# Fitting a helical minibinder to pyridoxamine 5'-phosphate oxidase

A surface that mixes exposed nonpolar groups with flexible charged side chains poses a double problem: a partner must cover the former without stranding the latter away from water or a countercharge. This site, on pyridoxamine 5'-phosphate oxidase from the Terrabacteria group, set methionine, tryptophan and proline among arginines, lysines and a few acids.

Target sequence: MSWRDLEAGAPDLAREGWARFARTKVALLGTIRQDGSPRISPIEPYIIAGELVVGVMPSPKLDDLRRDPRCVLHSSVSDIDGSEGEFKVHARAMRTDDPALLNADGTWWAGREPDRVGVFSVEIDEAVLITWSTDQARMTTSRWSRAAGHREATRTYP

Starting binder, 77 residues: GEESLAERVRKLLEAAEELLEQRAAEGGDPDRLADAADNLRFIRDRFEKAVANGGDEDSLSTIAVLVQELIDDIEDN

Co-folded model of the target and the binder:
Amino acid sequence: MSWRDLEAGAPDLAREGWARFARTKVALLGTIRQDGSPRISPIEPYIIAGELVVGVMPSPKLDDLRRDPRCVLHSSVSDIDGSEGEFKVHARAMRTDDPALLNADGTWWAGREPDRVGVFSVEIDEAVLITWSTDQARMTTSRWSRAAGHREATRTYP
Amino acid sequence: GEESLAERVRKLLEAAEELLEQRAAEGGDPDRLADAADNLRFIRDRFEKAVANGGDEDSLSTIAVLVQELIDDIEDN
């Protein structure tokens, strides 16, 4: 599903999730190495025309995505107690040649030679937002997927 | 004094350049090194533009992360 589909199906989750990606502008990208082991690397996510989009320069993670599009984008974590919460999407990064995505104003890759960047539309399989009420020691997990719809659970933090 | 963020990023860029030259001299993979060199040039251009536009902390912090990833990629390959 696209980011627009997430916004339609779970608007509060999408808003809160994007806020966490946008706060630092750099997210963590999980990809699959040739031997099946994980790679974590930084990535700059964008929302363009209702799509979650990333650009990747020629690099080991570009090779990973060419081989296997499965990935995770996770918000950056910077506080010691986790109070900022976290957002992640389990996804598949699909390479695109759409001129609207390749040339979008404000992206770092706009106007770059096509062989110096791979631009990917991120197809979301599940979005997960975890937030905290630190003064009440409560954790809320909000999830959305096409198959299960929007689900929330709250538990006391141990 | 305390070193500015722009000055720290400039030092990271210099370290990346030196490492790239060292790996080229040691016979590293030429395709990997060519990609790293192009990426470094691009990241340096982003840095210079960010400084010219006032050196905002978010832009400089992002660039620092990109340079550190590049250094790690060069060291690991």

All structures and binding effects described here were predicted by computation rather than measured.

The binder's second helix lay against target loops bearing Met57, Pro58, Trp108, Arg112 and Arg116. Its third helix ran from target Lys25, past Glu44 and Pro42, to Pro60 and Lys61. Each step modified the running best, initially the starting design.

## Step 1: p.Ile43Phe/p.Arg46Trp/p.Val65Trp

Three aromatic substitutions across both helices made the modelled interaction much weaker. In a different pose, binder residue 43 moved from target Met57 to Pro42, residue 46 traded target Glu44 and Trp108 for Thr24 and Val26, and residue 65 lost steady contact. The combined bulk probably did not fit the original arrangement.

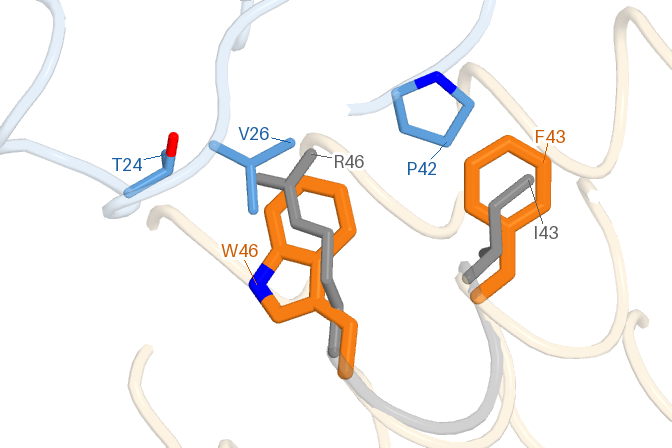
Substitutions p.Arg46Trp/p.Ile43Phe near target Thr24, Val26 and Pro42, with the old binder laid onto the new pose (old side chains gray, new orange, target residues blue). Each close-up shows one of several predicted models, with close polar atoms joined by dashes; the discussion ignores those that don't recur across predictions.

## Step 2: p.Asp73Tyr

With tyrosine late in the third helix, the modelled interaction became far weaker. Binder Asp73 had rested on target Pro60. The ring may have been too large there, but the variant could not be placed reliably.

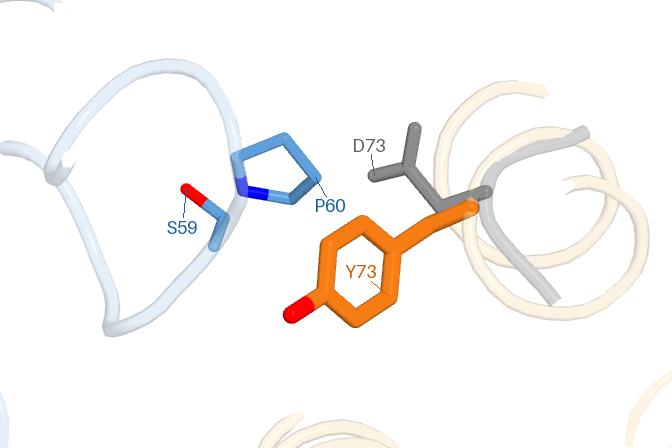
Substitution p.Asp73Tyr, laid onto the earlier pose, beside target Ser59 and Pro60.

## Step 3: p.Asn39Asp

Turning this second-helix amide into an acid greatly weakened the modelled interaction. Binder Asn39 had hydrogen-bonded to the backbone of target Pro58. Aspartate, unable to donate such a bond, stayed on target Met57 and paired with Arg112 and Arg116. The pose shifted and binder Asp38 lost target Arg116, so the new salt bridges apparently cost more than they supplied.

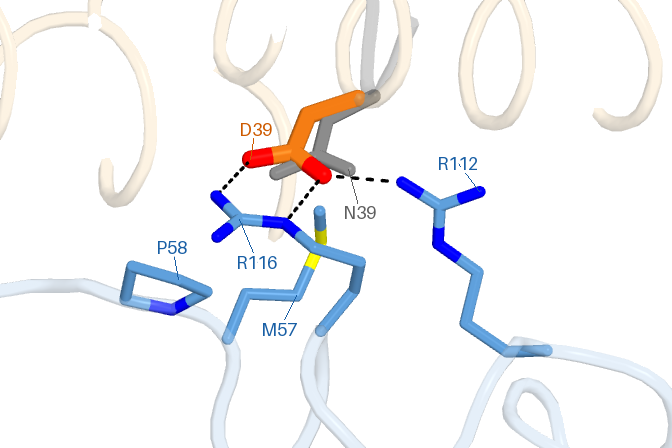
Substitution p.Asn39Asp among target Met57, Pro58, Arg112 and Arg116, with the old binder laid onto the new pose.

## Step 4: p.Asp38Trp/p.Leu66Lys/p.Glu69Leu

This combination gave a weaker modelled interaction. Binder Trp38 lay against target Pro58, Arg116 and Val117, while binder Lys66 paired with target Glu44 and binder Leu69 stayed on target Pro42. However, the pose shifted, and the replaced acids' salt bridges to target Arg116 and Lys61 disappeared, losses that may have outweighed the added packing.

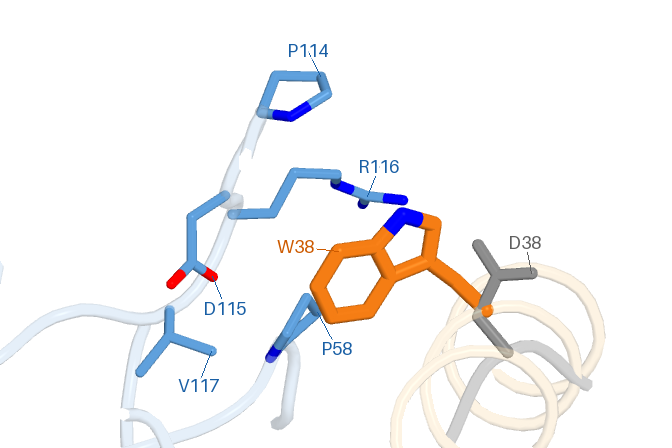
Substitution p.Asp38Trp near target Pro58, Arg116 and Val117.

## Step 5: p.Asp38Glu

Lengthening this second-helix acid by one methylene weakened the modelled interaction. Glutamate kept both the packing and the salt bridge with target Arg116, so the contacts did not explain the decline.

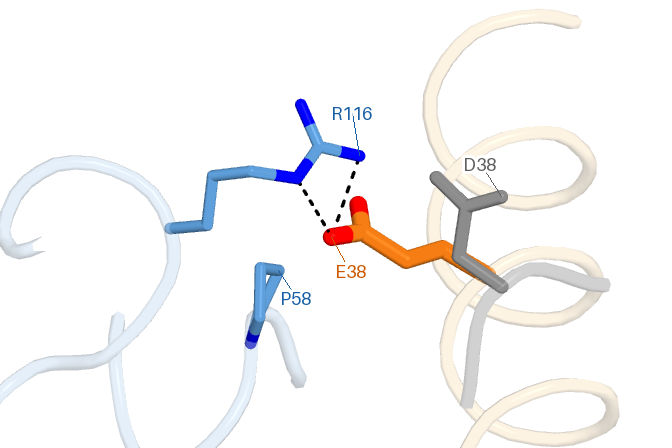
Substitution p.Asp38Glu beside target Pro58 and Arg116.

## Step 6: p.Asn39Tyr

The modelled interaction was much weaker with tyrosine at binder position 39, and no dependable pose emerged. Together with step 3, this suggested that the space by target Met57 and Pro58 suited a compact hydrogen-bond donor.

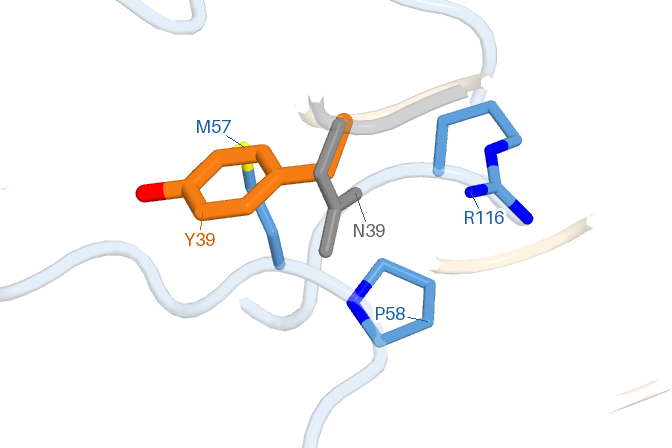
Substitution p.Asn39Tyr, laid onto the earlier pose, near target Met57, Pro58 and Arg116.

## Step 7: p.Asp35Gln/p.Asp38Asn/p.Phe42Leu

These second-helix substitutions sharply weakened the modelled interaction and left the binder's placement uncertain. Both aspartates had paired with target Arg116, while the phenylalanine had covered target Met57, Trp108 and Arg112. Charge and aromatic surface were removed together, so their contributions could not be separated.

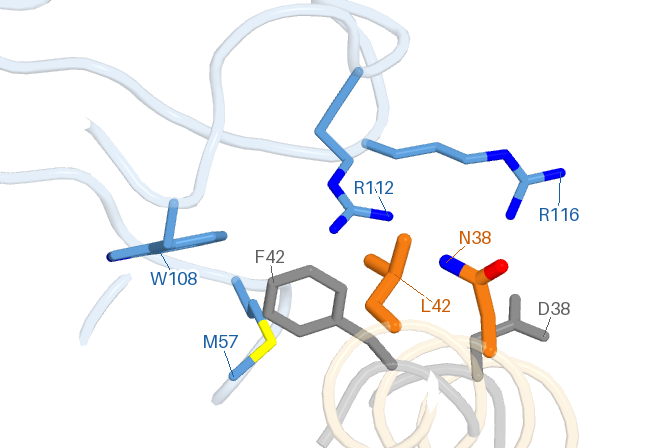
Substitutions p.Phe42Leu/p.Asp38Asn with target Met57, Trp108, Arg112 and Arg116.

## Step 8: p.Asn77Pro

Proline at the binder's C terminus strengthened the modelled interaction. The asparagine had only grazed target Pro60, whereas the proline backbone hydrogen-bonded to target Arg33. Binder Asp76 gained a backbone hydrogen bond to target Arg39, and binder Thr62 met target Trp108. Proline's restricted geometry may have oriented the tail toward the arginines. This variant became the running best.

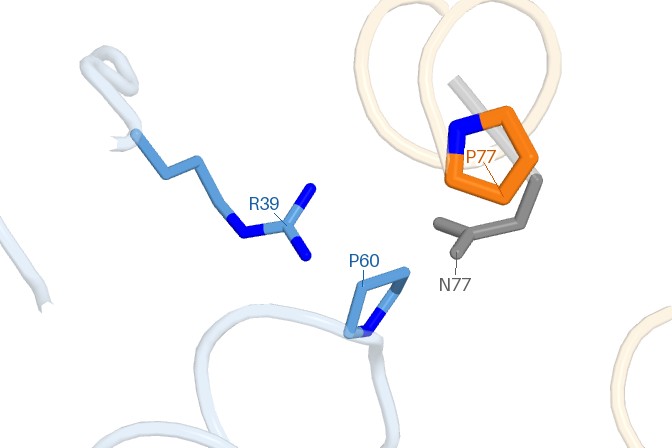
Substitution p.Asn77Pro near target Arg39 and Pro60, with the old binder laid onto the new pose.

## Step 9: p.Ala36Gln/p.Ser61Met/p.Ala64Arg

The modelled interaction was essentially unchanged by this trio, which was not kept. On the third helix, Met61 extended serine's contact with target Lys25 to Thr24, whose backbone accepted a hydrogen bond from binder Arg64. Binder Gln36 found no lasting partner. Lost salt bridges to target Asp63 and Lys61 perhaps offset the gains.

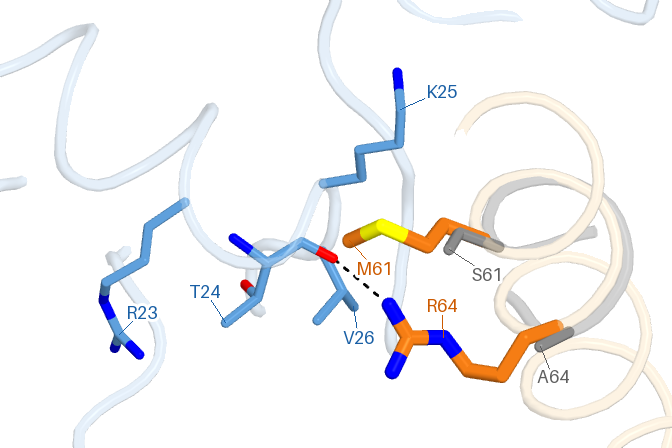
Substitutions p.Ser61Met/p.Ala64Arg alongside target Arg23, Thr24, Lys25 and Val26.

## Step 10: p.Ser61Met/p.Ala64Arg/p.Asp73Ser

A stronger modelled interaction followed, and all three substitutions joined Pro77 in the running best. Binder Met61 and Arg64 repeated their contacts from step 9. Binder Ser73 gave up aspartate's salt bridge to target Lys61 and only brushed Ser59 and Pro60, while binder Glu69 now packed against that lysine. Steps 2 and 9 hinted that a small side chain helped at position 73, although serine was never tested alone.

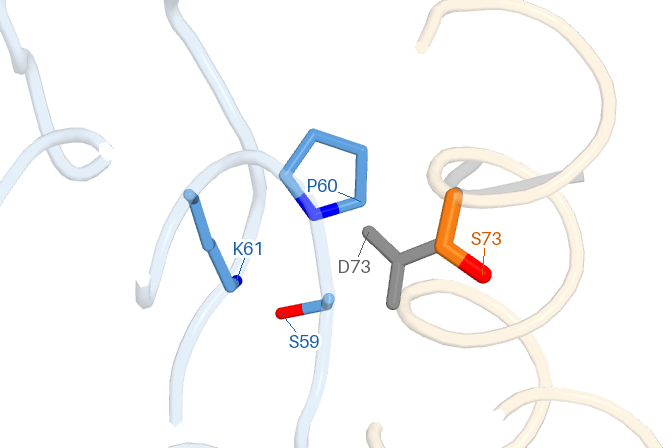
Substitution p.Asp73Ser beside target Ser59, Pro60 and Lys61.

## Step 11: p.Gly28Ser/p.Gln68Leu/p.Ser73Asp

Restoring the aspartate alongside two other substitutions weakened the modelled interaction. Binder loop residue 28 still lacked steady contact, and binder residue 68 still hardly reached target Pro42. The aspartate regained target Ser59, Pro60 and Lys61. This again pointed toward serine despite its sparser contacts, though the accompanying changes could have contributed.

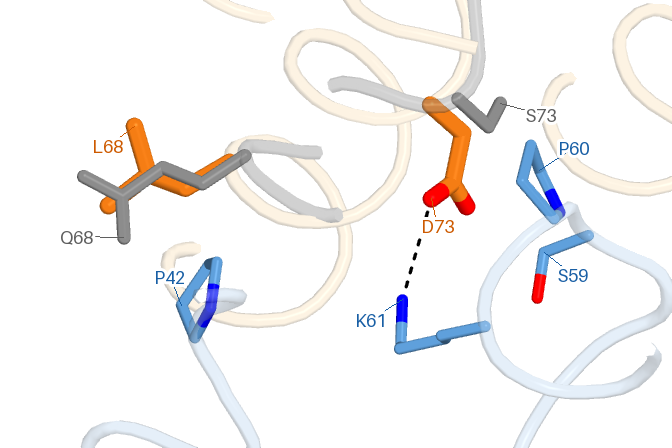
Substitutions p.Ser73Asp/p.Gln68Leu with target Pro42, Ser59, Pro60 and Lys61.

## Step 12: p.Ile74Leu

Exchanging these isomers in the third helix left the modelled interaction about the same. Neither engaged the target consistently, and isoleucine stayed.

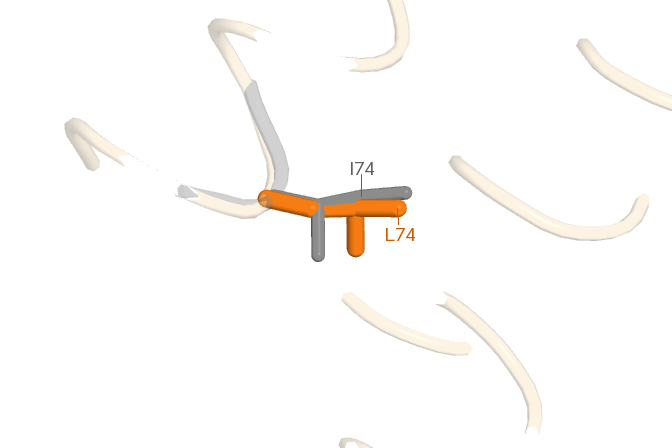
Substitution p.Ile74Leu, with no target residue near enough to draw.

## Step 13: p.Asp58Ser

The modelled interaction held level with serine early in the third helix. A hydrogen bond to target Lys25 replaced aspartate's marginal contact, but probably offered little over hydration of the lysine. The substitution was not carried forward.

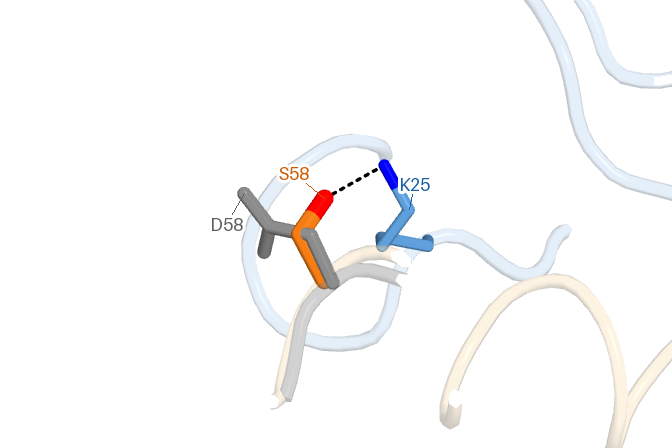
Substitution p.Asp58Ser beside target Lys25.

## Step 14: p.Ile43Phe

Tested alone, this second-helix substitution made the modelled interaction weaker. The ring kept isoleucine's contact with target Met57 and added Trp108. However, binder Met61 left target Thr24 and Lys25, binder Thr62 lost its hydrogen bond to target Glu44, and binder Glu69 approached that like-charged acid. Extra bulk on one helix seemed to unseat the other.

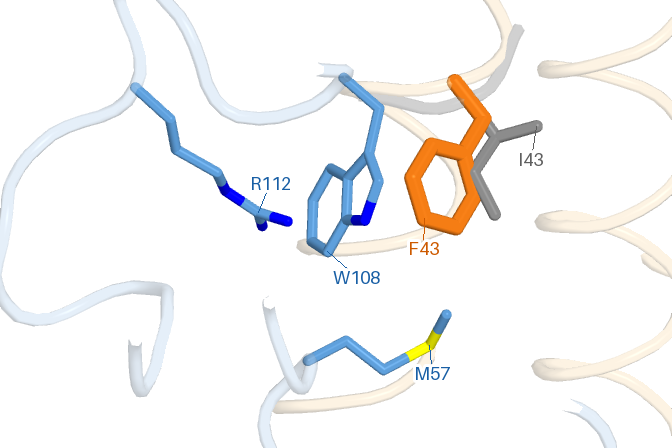
Substitution p.Ile43Phe among target Met57, Trp108 and Arg112.

## Step 15: p.Leu70Tyr

Tyrosine at this third-helix position weakened the modelled interaction. Like leucine, it scarcely reached target Met57, yet binder Met61 and Thr62 lost the same contacts as in step 14, suggesting an indirect disturbance of the helix.

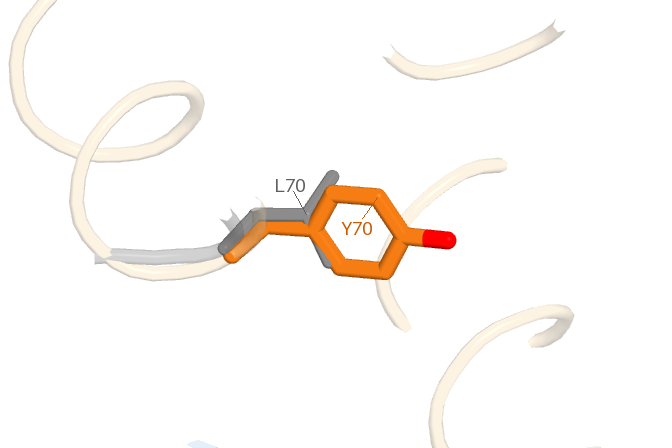
Substitution p.Leu70Tyr, with no target residue close enough to show.

## Step 16: p.Arg46His

Histidine made no appreciable difference to the modelled interaction. Binder Arg46 had lain against target Trp108 and hydrogen-bonded to its backbone, whereas histidine only skimmed it. Those second-helix contacts thus appeared dispensable, although arginine was retained.

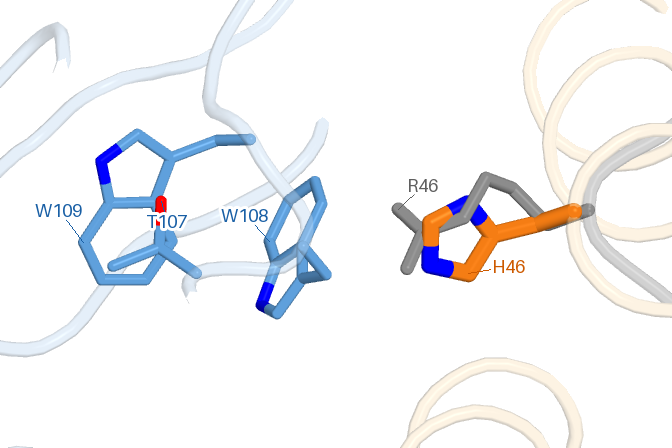
Substitution p.Arg46His near target Thr107, Trp108 and Trp109.

## Step 17: p.Glu69Thr

The modelled interaction grew weaker when threonine replaced this third-helix acid. Glutamate had spanned target Pro42, Ile43 and Lys61, forming a salt bridge with the lysine. Threonine hydrogen-bonded to the backbone of target Pro42 and touched Met57, apparently too little to replace the lost reach and charge.

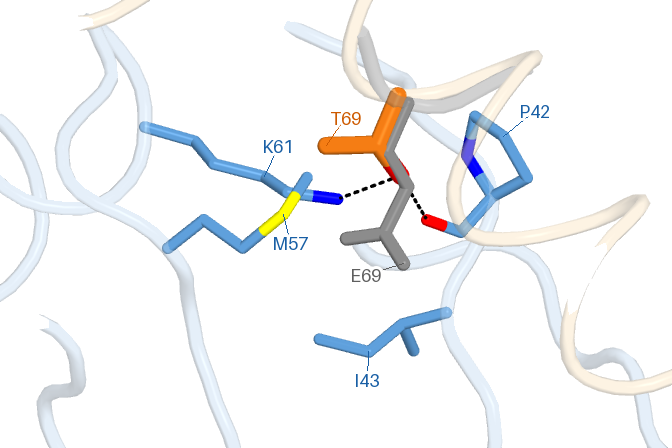
Substitution p.Glu69Thr with target Pro42, Ile43, Met57 and Lys61.

## The resulting design: p.Ser61Met/p.Ala64Arg/p.Asp73Ser/p.Asn77Pro

The design from step 10 was the best overall, with a confidently predicted interface and a much stronger modelled interaction than the start.

Final sequence: GEESLAERVRKLLEAAEELLEQRAAEGGDPDRLADAADNLRFIRDRFEKAVANGGDEDSLMTIRVLVQELIDSIEDP

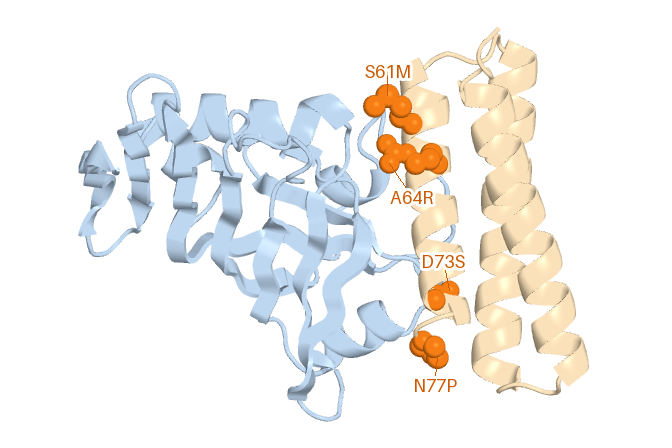
The final complex, with the target pale blue, the binder pale orange and side chains differing from the start as orange spheres.

## What the target asked of a binder

On the binder's second helix, the predictions favored a compact amide at position 39 for the backbone of target Pro58, and isoleucine over phenylalanine at 43 against target Met57. They also favored keeping aspartates at 35 and 38 by target Arg116 and phenylalanine at 42 over target Trp108, although 35 and 42 were never varied alone.

On the third helix, they favored glutamate at 69 for target Lys61 and, as a set, methionine at 61 and arginine at 64 near target Thr24 with a small serine at 73. A terminal proline suited the tail's approach to target Arg33 and Arg39. Binder positions 46, 58 and 74 tolerated histidine, serine and leucine, respectively.

The predictions argued against added aromatic bulk, since every variant that introduced phenylalanine, tyrosine or tryptophan fared worse. They also argued against placing an acid beside every basic target residue: at binder positions 39 and 73, aspartate formed salt bridges, yet the better designs carried small neutral side chains.